Interviewer: The target is a putative RNA binding protein from Gammaproteobacteria, with this sequence: MPTLNNSQKRHLKALAHHRKPVVIIGAGGLTPAVMHEILLALDHHELVKIRINTEEREDREAMIVEICEAAEATLVQRIGHIATLFRRNLDSPRIELP

The starting design is a 94-residue minibinder: MDEEEIREIIEDGREILREIRRFRENPEEFEILFRLLRGNREARDEMFGRVMRVLRRLYRAARRNPELAEFYEEVAPDARRFFRVFFRLWERFQ

The two are predicted to dock like this:
């Protein structure tokens, strides 16, 4: 998984600031259907927000790691229940990184 | 964390690693299994869920135990490959 430098993270955070979460993980947890939605969103947008509605912080942290492993994505930012993920689509890049 | 818990985590991790490596080495077998489970969403969800639960337990333990951290790094690449193939098949055989 490619590592983002601080300038690239800052750029992605700015781009993500006004975006809405495109996937919400509710009480059913991280199912294959939910994970597939995340994969599709990353393919289409490269930079996505997901909302994780679990009550315990440790559960959210573990789930974010699982998602990033399964999607081969990088965590850009985590604020409360919102995780911002990035995965370059090498076949059809969307976002220019500094 | 006691020695018995560590042993269980390693045993479960070794079992999962063996299974996902078998599918990597036998991709036609994995595809046949996935097709046999067509219409059995619960069984396919459980296949995914079991790998995820083992990874989660190992990840949490790895934060406290260097031996388990090393083992996590051994398991993670194979797990990533498993998910890649799993979702390729998931999309084909919904």
């Amino acid at each position: 998984m490619p590592t983002l430098n601080n300038s690239q993270k800052r750029h992605l955070k700015a781009l993500a600031h006004h975006r809405k979460p495109v996937v919400i993980i509710g009480a059913g947890g991280l199912t294959p259907a939910v994970m597939h939605e995340i994969l599709l969103a990353l393919d289409h947008h490269e930079l996505v927000k997901i909302r994780i509605n679990t009550e315990e912080r440790e559960d959210r942290e573990a789930m974010i790691v699982e998602i990033c492993e399964a999607a081969e994505a990088t965590l850009v930012q985590r604020i409360g229940h919102i995780a911002t993920l990035f995965r370059r689509n090498l076949d059809s890049p969307r976002i220019e990184l500094p | 964390m006691d020695e018995e818990e560590i042993r269980e985590i390693i045993e479960d991790g070794r079992e999962i690693l063996r299974e996902i490596r078998r599918f990597r080495e036998n991709p036609e077998e994995f595809e046949i299994l996935f097709r046999l489970l067509r219409g059995n969403r619960e069984a396919r969800d459980e296949m995914f869920g079991r790998v995820m639960r083992v990874l989660r337990r190992l990840y949490r333990a790895a934060r406290r135990n260097p031996e388990l951290a090393e083992f996590y790094e051994e398991v993670a690449p194979d797990a990533r490959r498993f998910f890649r193939v799993f979702f390729r098949l998931w999309e084909r055989f919904q």

Where do they meet?

Designer: All structures and binding outcomes here are computed predictions, not measurements. The binder's third and fourth helices cover a mostly helical site. Binder Phe48, Phe86, Phe87 and Trp90 gather on a largely hydrophobic patch around target Pro32, Met35 and His36. Beside it, binder arginines form salt bridges with an acidic stretch that includes target Asp59, Glu66, Glu69 and Glu72.

Interviewer: Call the best design so far the parent. What does R80H+R84Y do to the starting one?

Designer: It is predicted to be strongly deleterious. In helix 4 of the parent, Arg80 pairs with target Glu69 and Arg84 with target Glu72. The variant has no reliable placement on the target. Losing positive charge probably explains that, though the two substitutions cannot be judged separately.

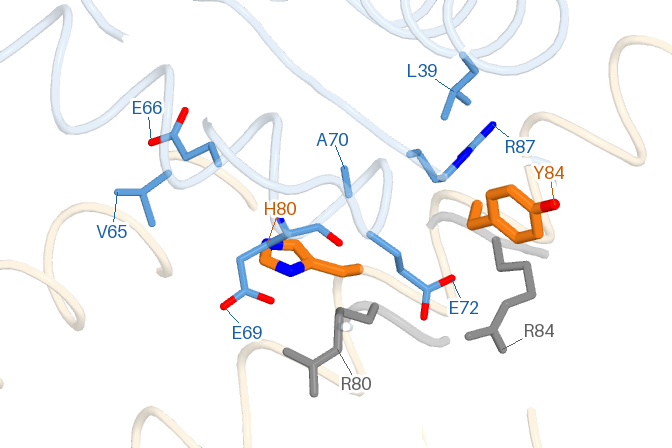
R80H+R84Y laid onto the parent's pose near target Glu69 and Glu72, with old side chains gray, new ones orange and target residues blue. Dashes in these pictures mark polar contacts in a single prediction; the text counts only contacts that most of the models share.

Interviewer: How does R38A+W90Y fare?

Designer: It comes out ahead in the prediction and becomes the parent. Binder position 38, in helix 2, makes no lasting contact either way. In helix 4, Trp90 lies against target Pro32, Ala33 and His36, and the smaller Tyr90 keeps Pro32 and His36. A single aromatic ring seems sufficient, but the contacts do not explain the gain.

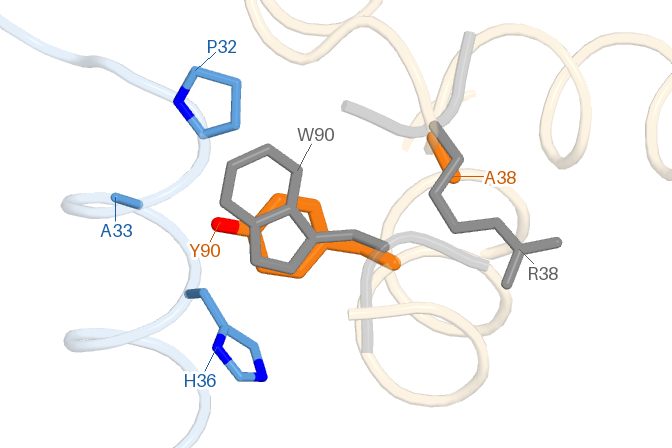
R38A+W90Y, with target Pro32, Ala33 and His36.

Interviewer: And R64Q?

Designer: That is predicted to be neutral, so the parent stays. Neither arginine nor glutamine at this helix 3 position holds steadily to the target in this design, which fits the result.

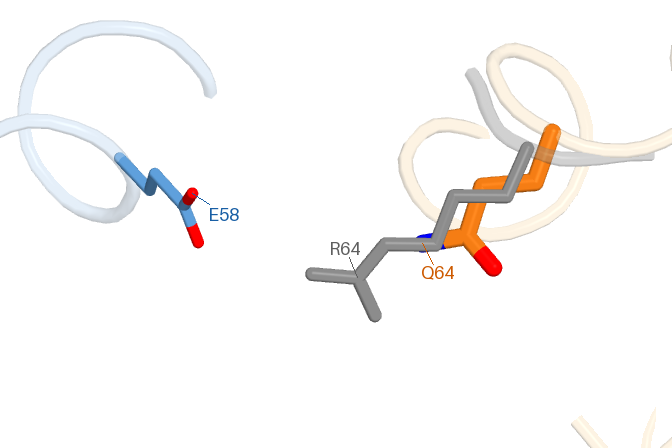
R64Q, with target Glu58.

Interviewer: What happens with E91F?

Designer: Computed binding goes down sharply. Binder Glu91, in helix 4, only grazes target His36. Phenylalanine settles against His36 and Leu39, while binder Phe87 loses its own contact with His36. The new ring may be crowding a neighbour that is already well placed.

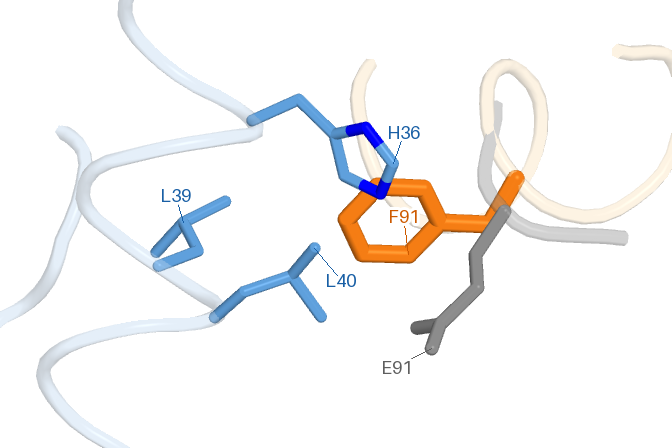
E91F, with target His36, Leu39 and Leu40.

Interviewer: What about R80K+Q94E?

Designer: The variant is expected to be a weaker binder. Lys80 keeps the charge but rests against target Glu72, without arginine's salt bridge to Glu69. At the binder's tail, Glu94 loses glutamine's faint contact with target His36, which binder Glu91 now meets. The missing bridge is a plausible cause, although this round does not isolate it.

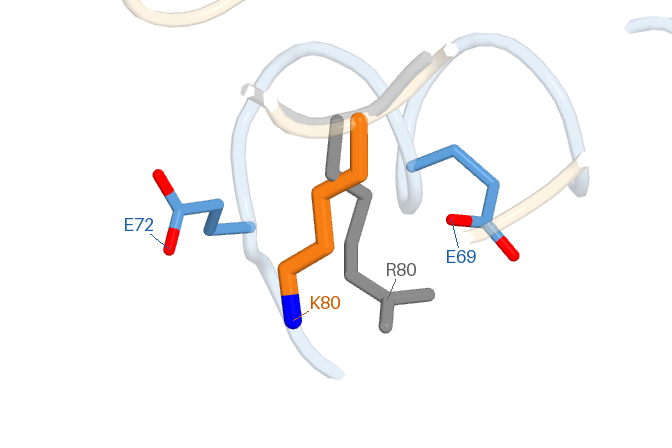
R80K, with target Glu69 and Glu72.

Interviewer: How does M52S compare?

Designer: It is predicted to boost binding and is carried forward. In helix 3, Met52 leans on target Leu30 and Glu66, whereas serine forms a hydrogen bond to Glu66. Binder Arg56, Arg60 and Phe83 also gain contacts with target Met63, Ala62 and Glu66, respectively. A hydroxyl suits a carboxylate, and the smaller side chain may let the helices sit closer.

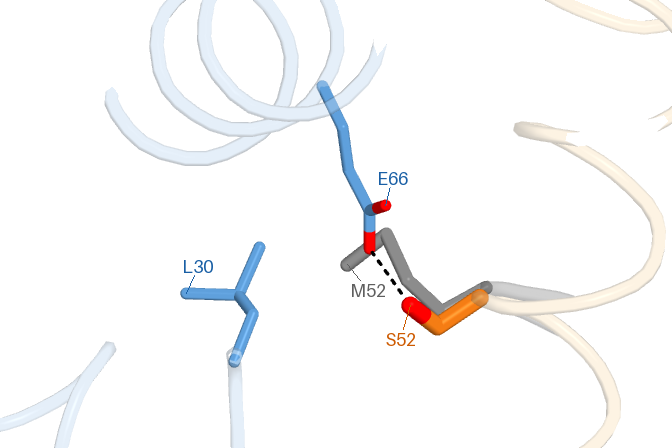
M52S, with target Leu30 and Glu66.

Interviewer: And S52H, at the same position?

Designer: It comes out far behind in the prediction. Histidine also bonds to target Glu66, but the binder shifts. Its Arg56 leaves target Ala62 and Met63, and its Tyr59 trades target Val65 for Glu58. This suggests that the hydrogen bond is not enough, and that serine's small size matters.

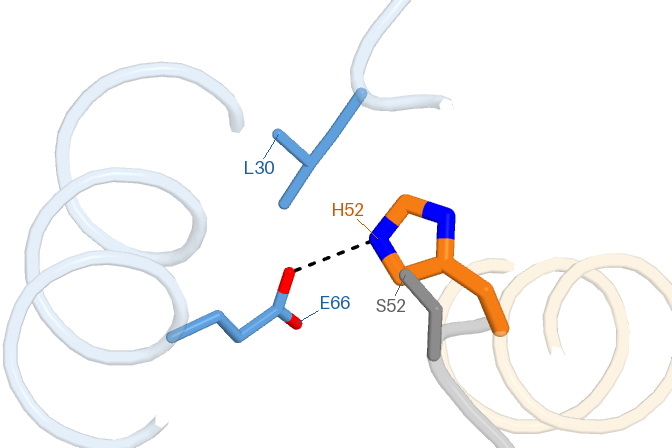
S52H, with target Leu30 and Glu66.

Interviewer: What comes of Y59A+R63Q+F93Y?

Designer: Computed binding goes up, making this the new parent. In helix 3, Ala59 touches target Ala62 and Val65 as tyrosine does, with much less bulk. Arg63 only brushes target Glu61 in the previous parent, while Gln63 forms a hydrogen bond to the backbone of target Glu58. Position 93, in helix 4, has no steady partner either way.

Elsewhere, binder Phe48 gains target Leu30 and binder Tyr72 engages target Val65 and Glu69, though the Arg60 and Phe83 contacts gained with M52S lapse. The fit may be better overall, but no single substitution can take the credit.

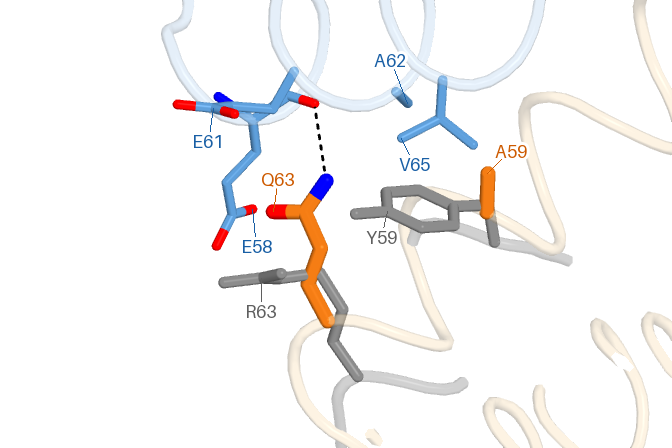
Y59A+R63Q, with target Glu58, Glu61, Ala62 and Val65.

Interviewer: What does R80E do?

Designer: It is predicted to diminish binding greatly. Glu80 still lies against target Glu69 and Glu72, but the salt bridge to Glu69 gives way to negative charges side by side, so repulsion is the likely reason. Binder Phe48 also loses its packing with target Leu30, as does binder Arg56 with target Glu66.

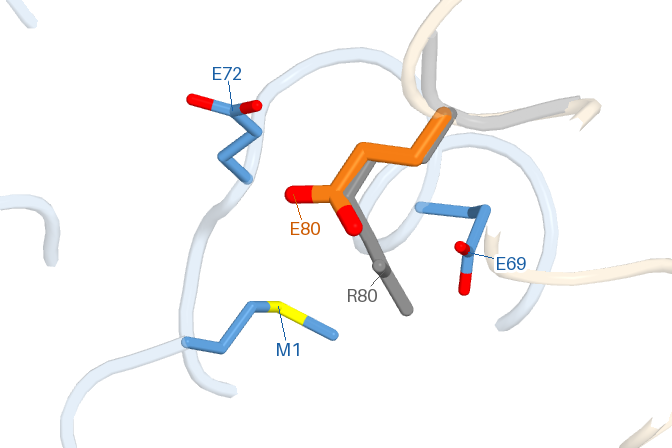
R80E, with target Met1, Glu69 and Glu72.

Interviewer: How about A59I+F83M?

Designer: The pair comes out level in the prediction and is not kept. Ile59 retains target Ala62 and Val65 and adds Glu66, while Met83, in helix 4, covers target Ala70 as phenylalanine does. Binder Arg56 and Tyr72 lose some packing, perhaps offsetting the addition. Both positions appear to accept other hydrophobic shapes, at least together.

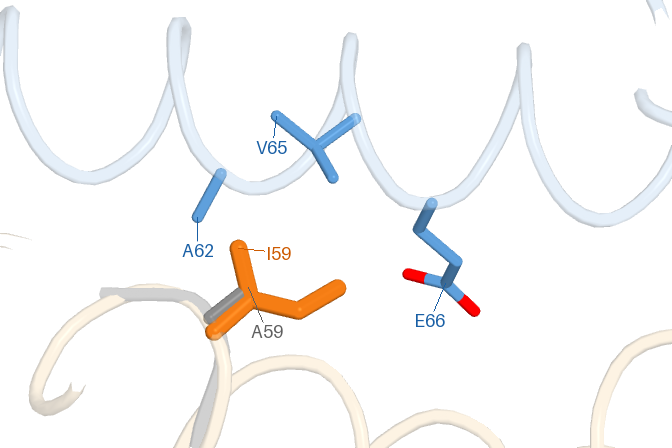
A59I, with target Ala62, Val65 and Glu66.

Interviewer: And R60K?

Designer: Computed binding is about unchanged, and the parent stays. Arg60, in helix 3, forms salt bridges with target Glu56, Glu58 and Asp59. Lysine keeps the bridge to Asp59 and still rests on Glu58. A flexible positive side chain near this acidic cluster may be all that is needed.

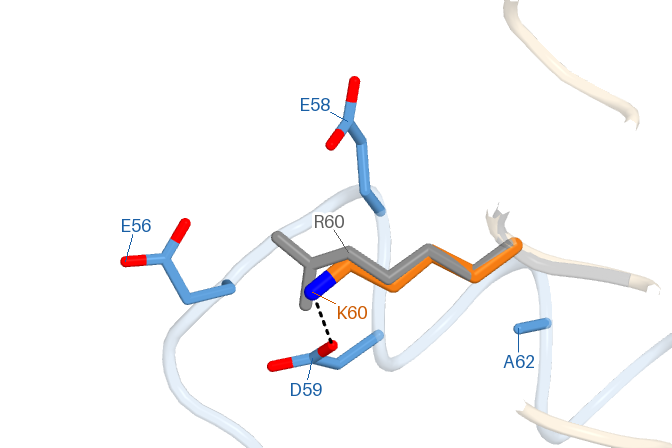
R60K, with target Glu56, Glu58 and Asp59.

Interviewer: Where does S52Y+R56Y land?

Designer: It is predicted to be deleterious. Tyr52 lies against target Leu30 and Glu66 without serine's hydrogen bond. One turn along helix 3, Tyr56 gives up arginine's salt bridge to Glu66 and bonds to target Asp59. Binder Tyr72 also switches its hydrogen bond from target Glu69 to Glu66. The new contacts apparently do not make up for Glu66 losing its original partners.

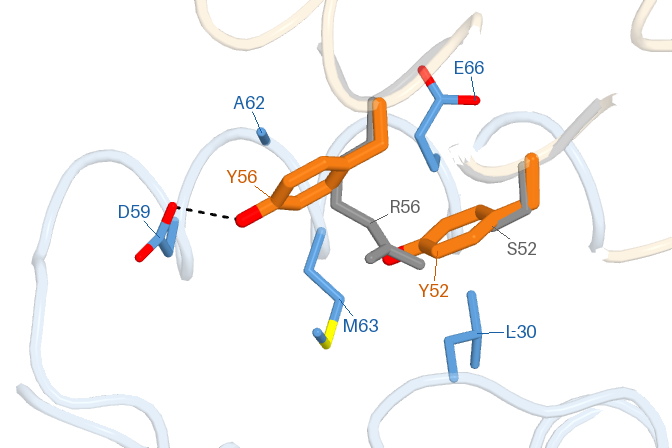
S52Y+R56Y, with target Leu30, Asp59, Met63 and Glu66.

Interviewer: What is the result for F48L+R60H+R64Y?

Designer: It is expected to be a much weaker binder, and no convincing complex emerges. In helix 3 of the parent, Phe48 covers target Leu30, Thr31 and Pro32, Arg60 faces the acidic cluster, and Arg64 now bridges to target Glu58. An aromatic ring and positive charge disappear together, so either loss could be responsible.

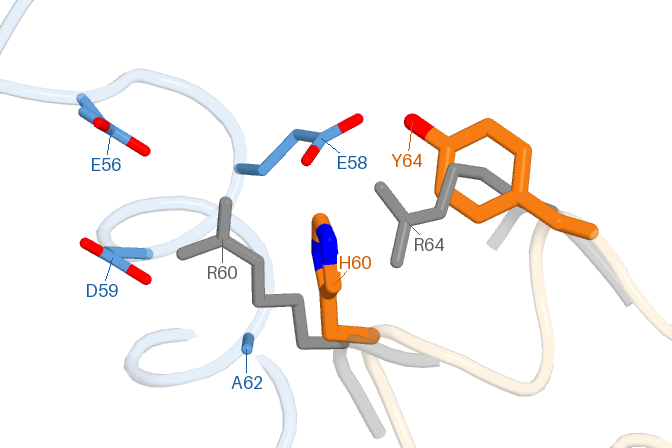
R60H+R64Y laid onto the parent's pose, with target Glu56, Glu58 and Asp59.

Interviewer: And for F48Y+R56G+A76S?

Designer: Computed binding falls a long way. Tyr48 touches target Pro32 and Met35 but leaves Leu30 and Thr31. Gly56 has no side chain to pair with target Glu66, and binder Ser52 loses its bond to that residue too. Glycine also tends to loosen helices. In helix 4, Ser76 loses alanine's marginal contact with target Glu69. Several of these changes may contribute.

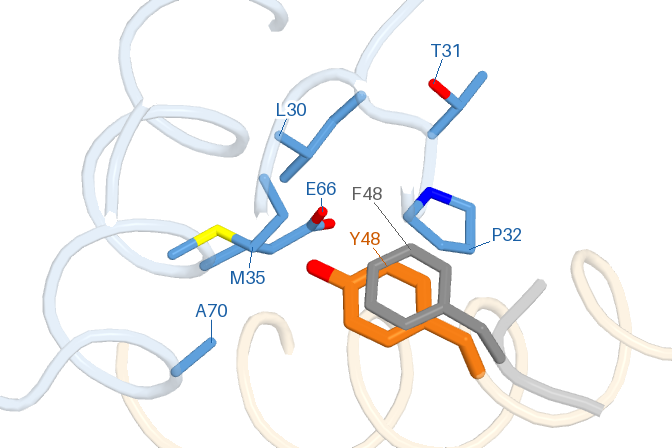
F48Y, with target Leu30, Thr31, Pro32 and Met35.

Interviewer: How does R80K+E91Y do?

Designer: It comes out far behind the parent in the prediction. Lys80 again misses target Glu69, perhaps lacking arginine's reach and broad charged tip. Glu91 has a hydrogen bond to target His36 in this parent, and tyrosine keeps only the packing. Binder Phe87 loses His36, just as with E91F, which suggests that aromatic rings fit poorly at position 91.

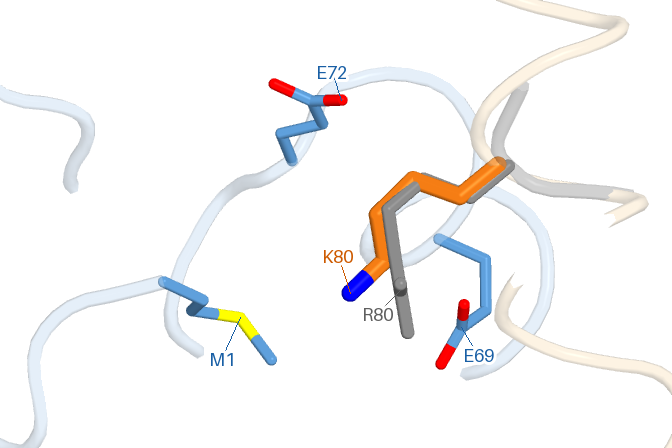
R80K, with target Met1, Glu69 and Glu72.

Interviewer: What about F48Q?

Designer: That substitution alone is predicted to be highly deleterious, leaving the binder without a dependable position. Glutamine puts a polar amide where the parent lays a flat, nonpolar ring across target Leu30, Thr31 and Pro32. Phe48 therefore looks like an anchor.

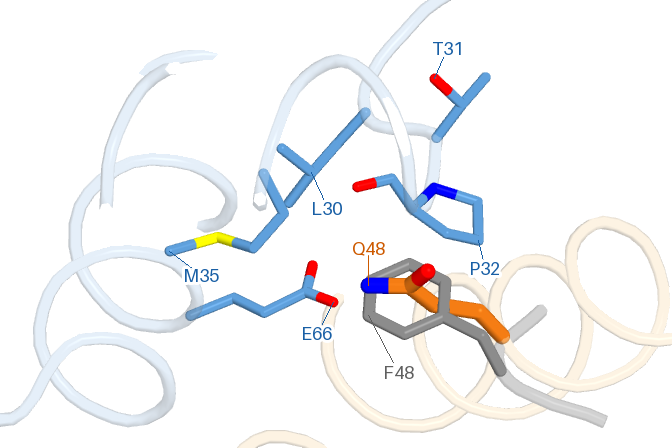
F48Q laid onto the parent's pose, with target Leu30, Thr31 and Pro32.

Interviewer: What happens with R80D+F83N+R84K?

Designer: The combination is predicted to diminish binding severely, and its docking is uncertain. Asp80 reverses the charge that pairs with target Glu69, Asn83 replaces the hydrophobic cover over target Ala70, and Lys84 alters the partner of target Glu72. Judging from R80E, the reversal might be enough by itself.

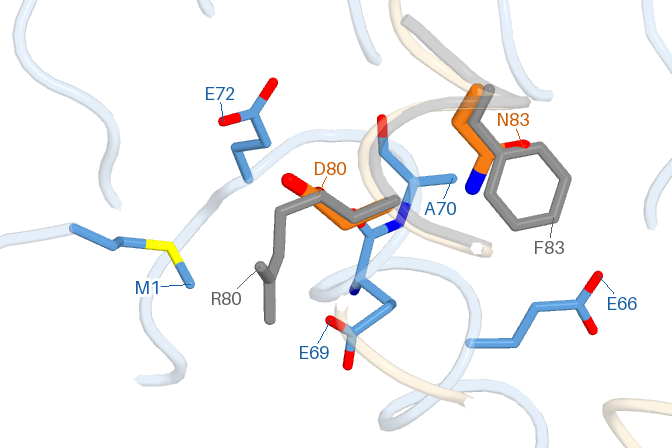
R80D+F83N laid onto the parent's pose, with target Glu69, Ala70 and Glu72.

Interviewer: And F48L+S52R?

Designer: It is expected to be a far weaker binder, with no trustworthy bound arrangement. Leucine lacks the broad ring that binder Phe48 presents to target Pro32 and its neighbours. Arginine could in principle pair with target Glu66, but it is much bulkier than the serine that bonds there. Either could spoil the fit.

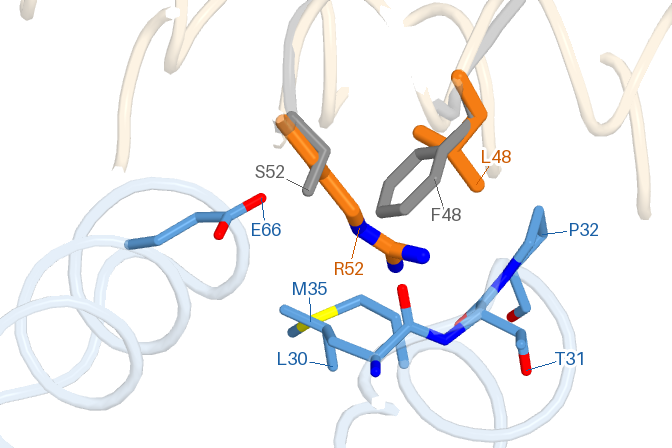
F48L+S52R laid onto the parent's pose, with target Leu30, Pro32 and Glu66.

Interviewer: Which design is best overall?

Designer: The one carrying R38A+M52S+Y59A+R63Q+W90Y+F93Y. It comes out far ahead of the start in the prediction, with a confidently modelled interface.

Its sequence is: MDEEEIREIIEDGREILREIRRFRENPEEFEILFRLLAGNREARDEMFGRVSRVLRRLARAAQRNPELAEFYEEVAPDARRFFRVFFRLYERYQ

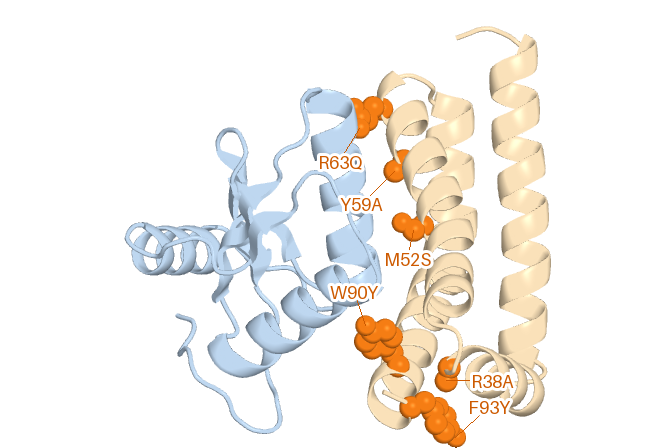
The final complex, with the target pale blue, the binder pale orange and side chains that differ from the start as orange spheres.

Interviewer: So what does this target want from a binder?

Designer: The predictions favor aromatic cover around target Pro32 and positive charge along the acidic stretch. The clearest cases are binder Phe48 on the hydrophobic patch and binder Arg80 against target Glu69, since every variant replacing either falls behind. Binder Phe86, Phe87 and Tyr90 complete the cover, though the first two are never varied. Binder Arg56 and Arg84 pair with target Glu66 and Glu72, but are only replaced alongside other residues. At binder position 60, lysine serves about as well as arginine.

Between these regions, the predictions favor a small hydrogen bond donor, serine, at binder position 52, and allow some choice of hydrophobic side chain at 59 and 83. They argue against bulk at 52, a polar replacement at 48, negative charge at 80, and an aromatic ring at 91, where glutamate can bond to target His36 while leaving binder Phe87 in place.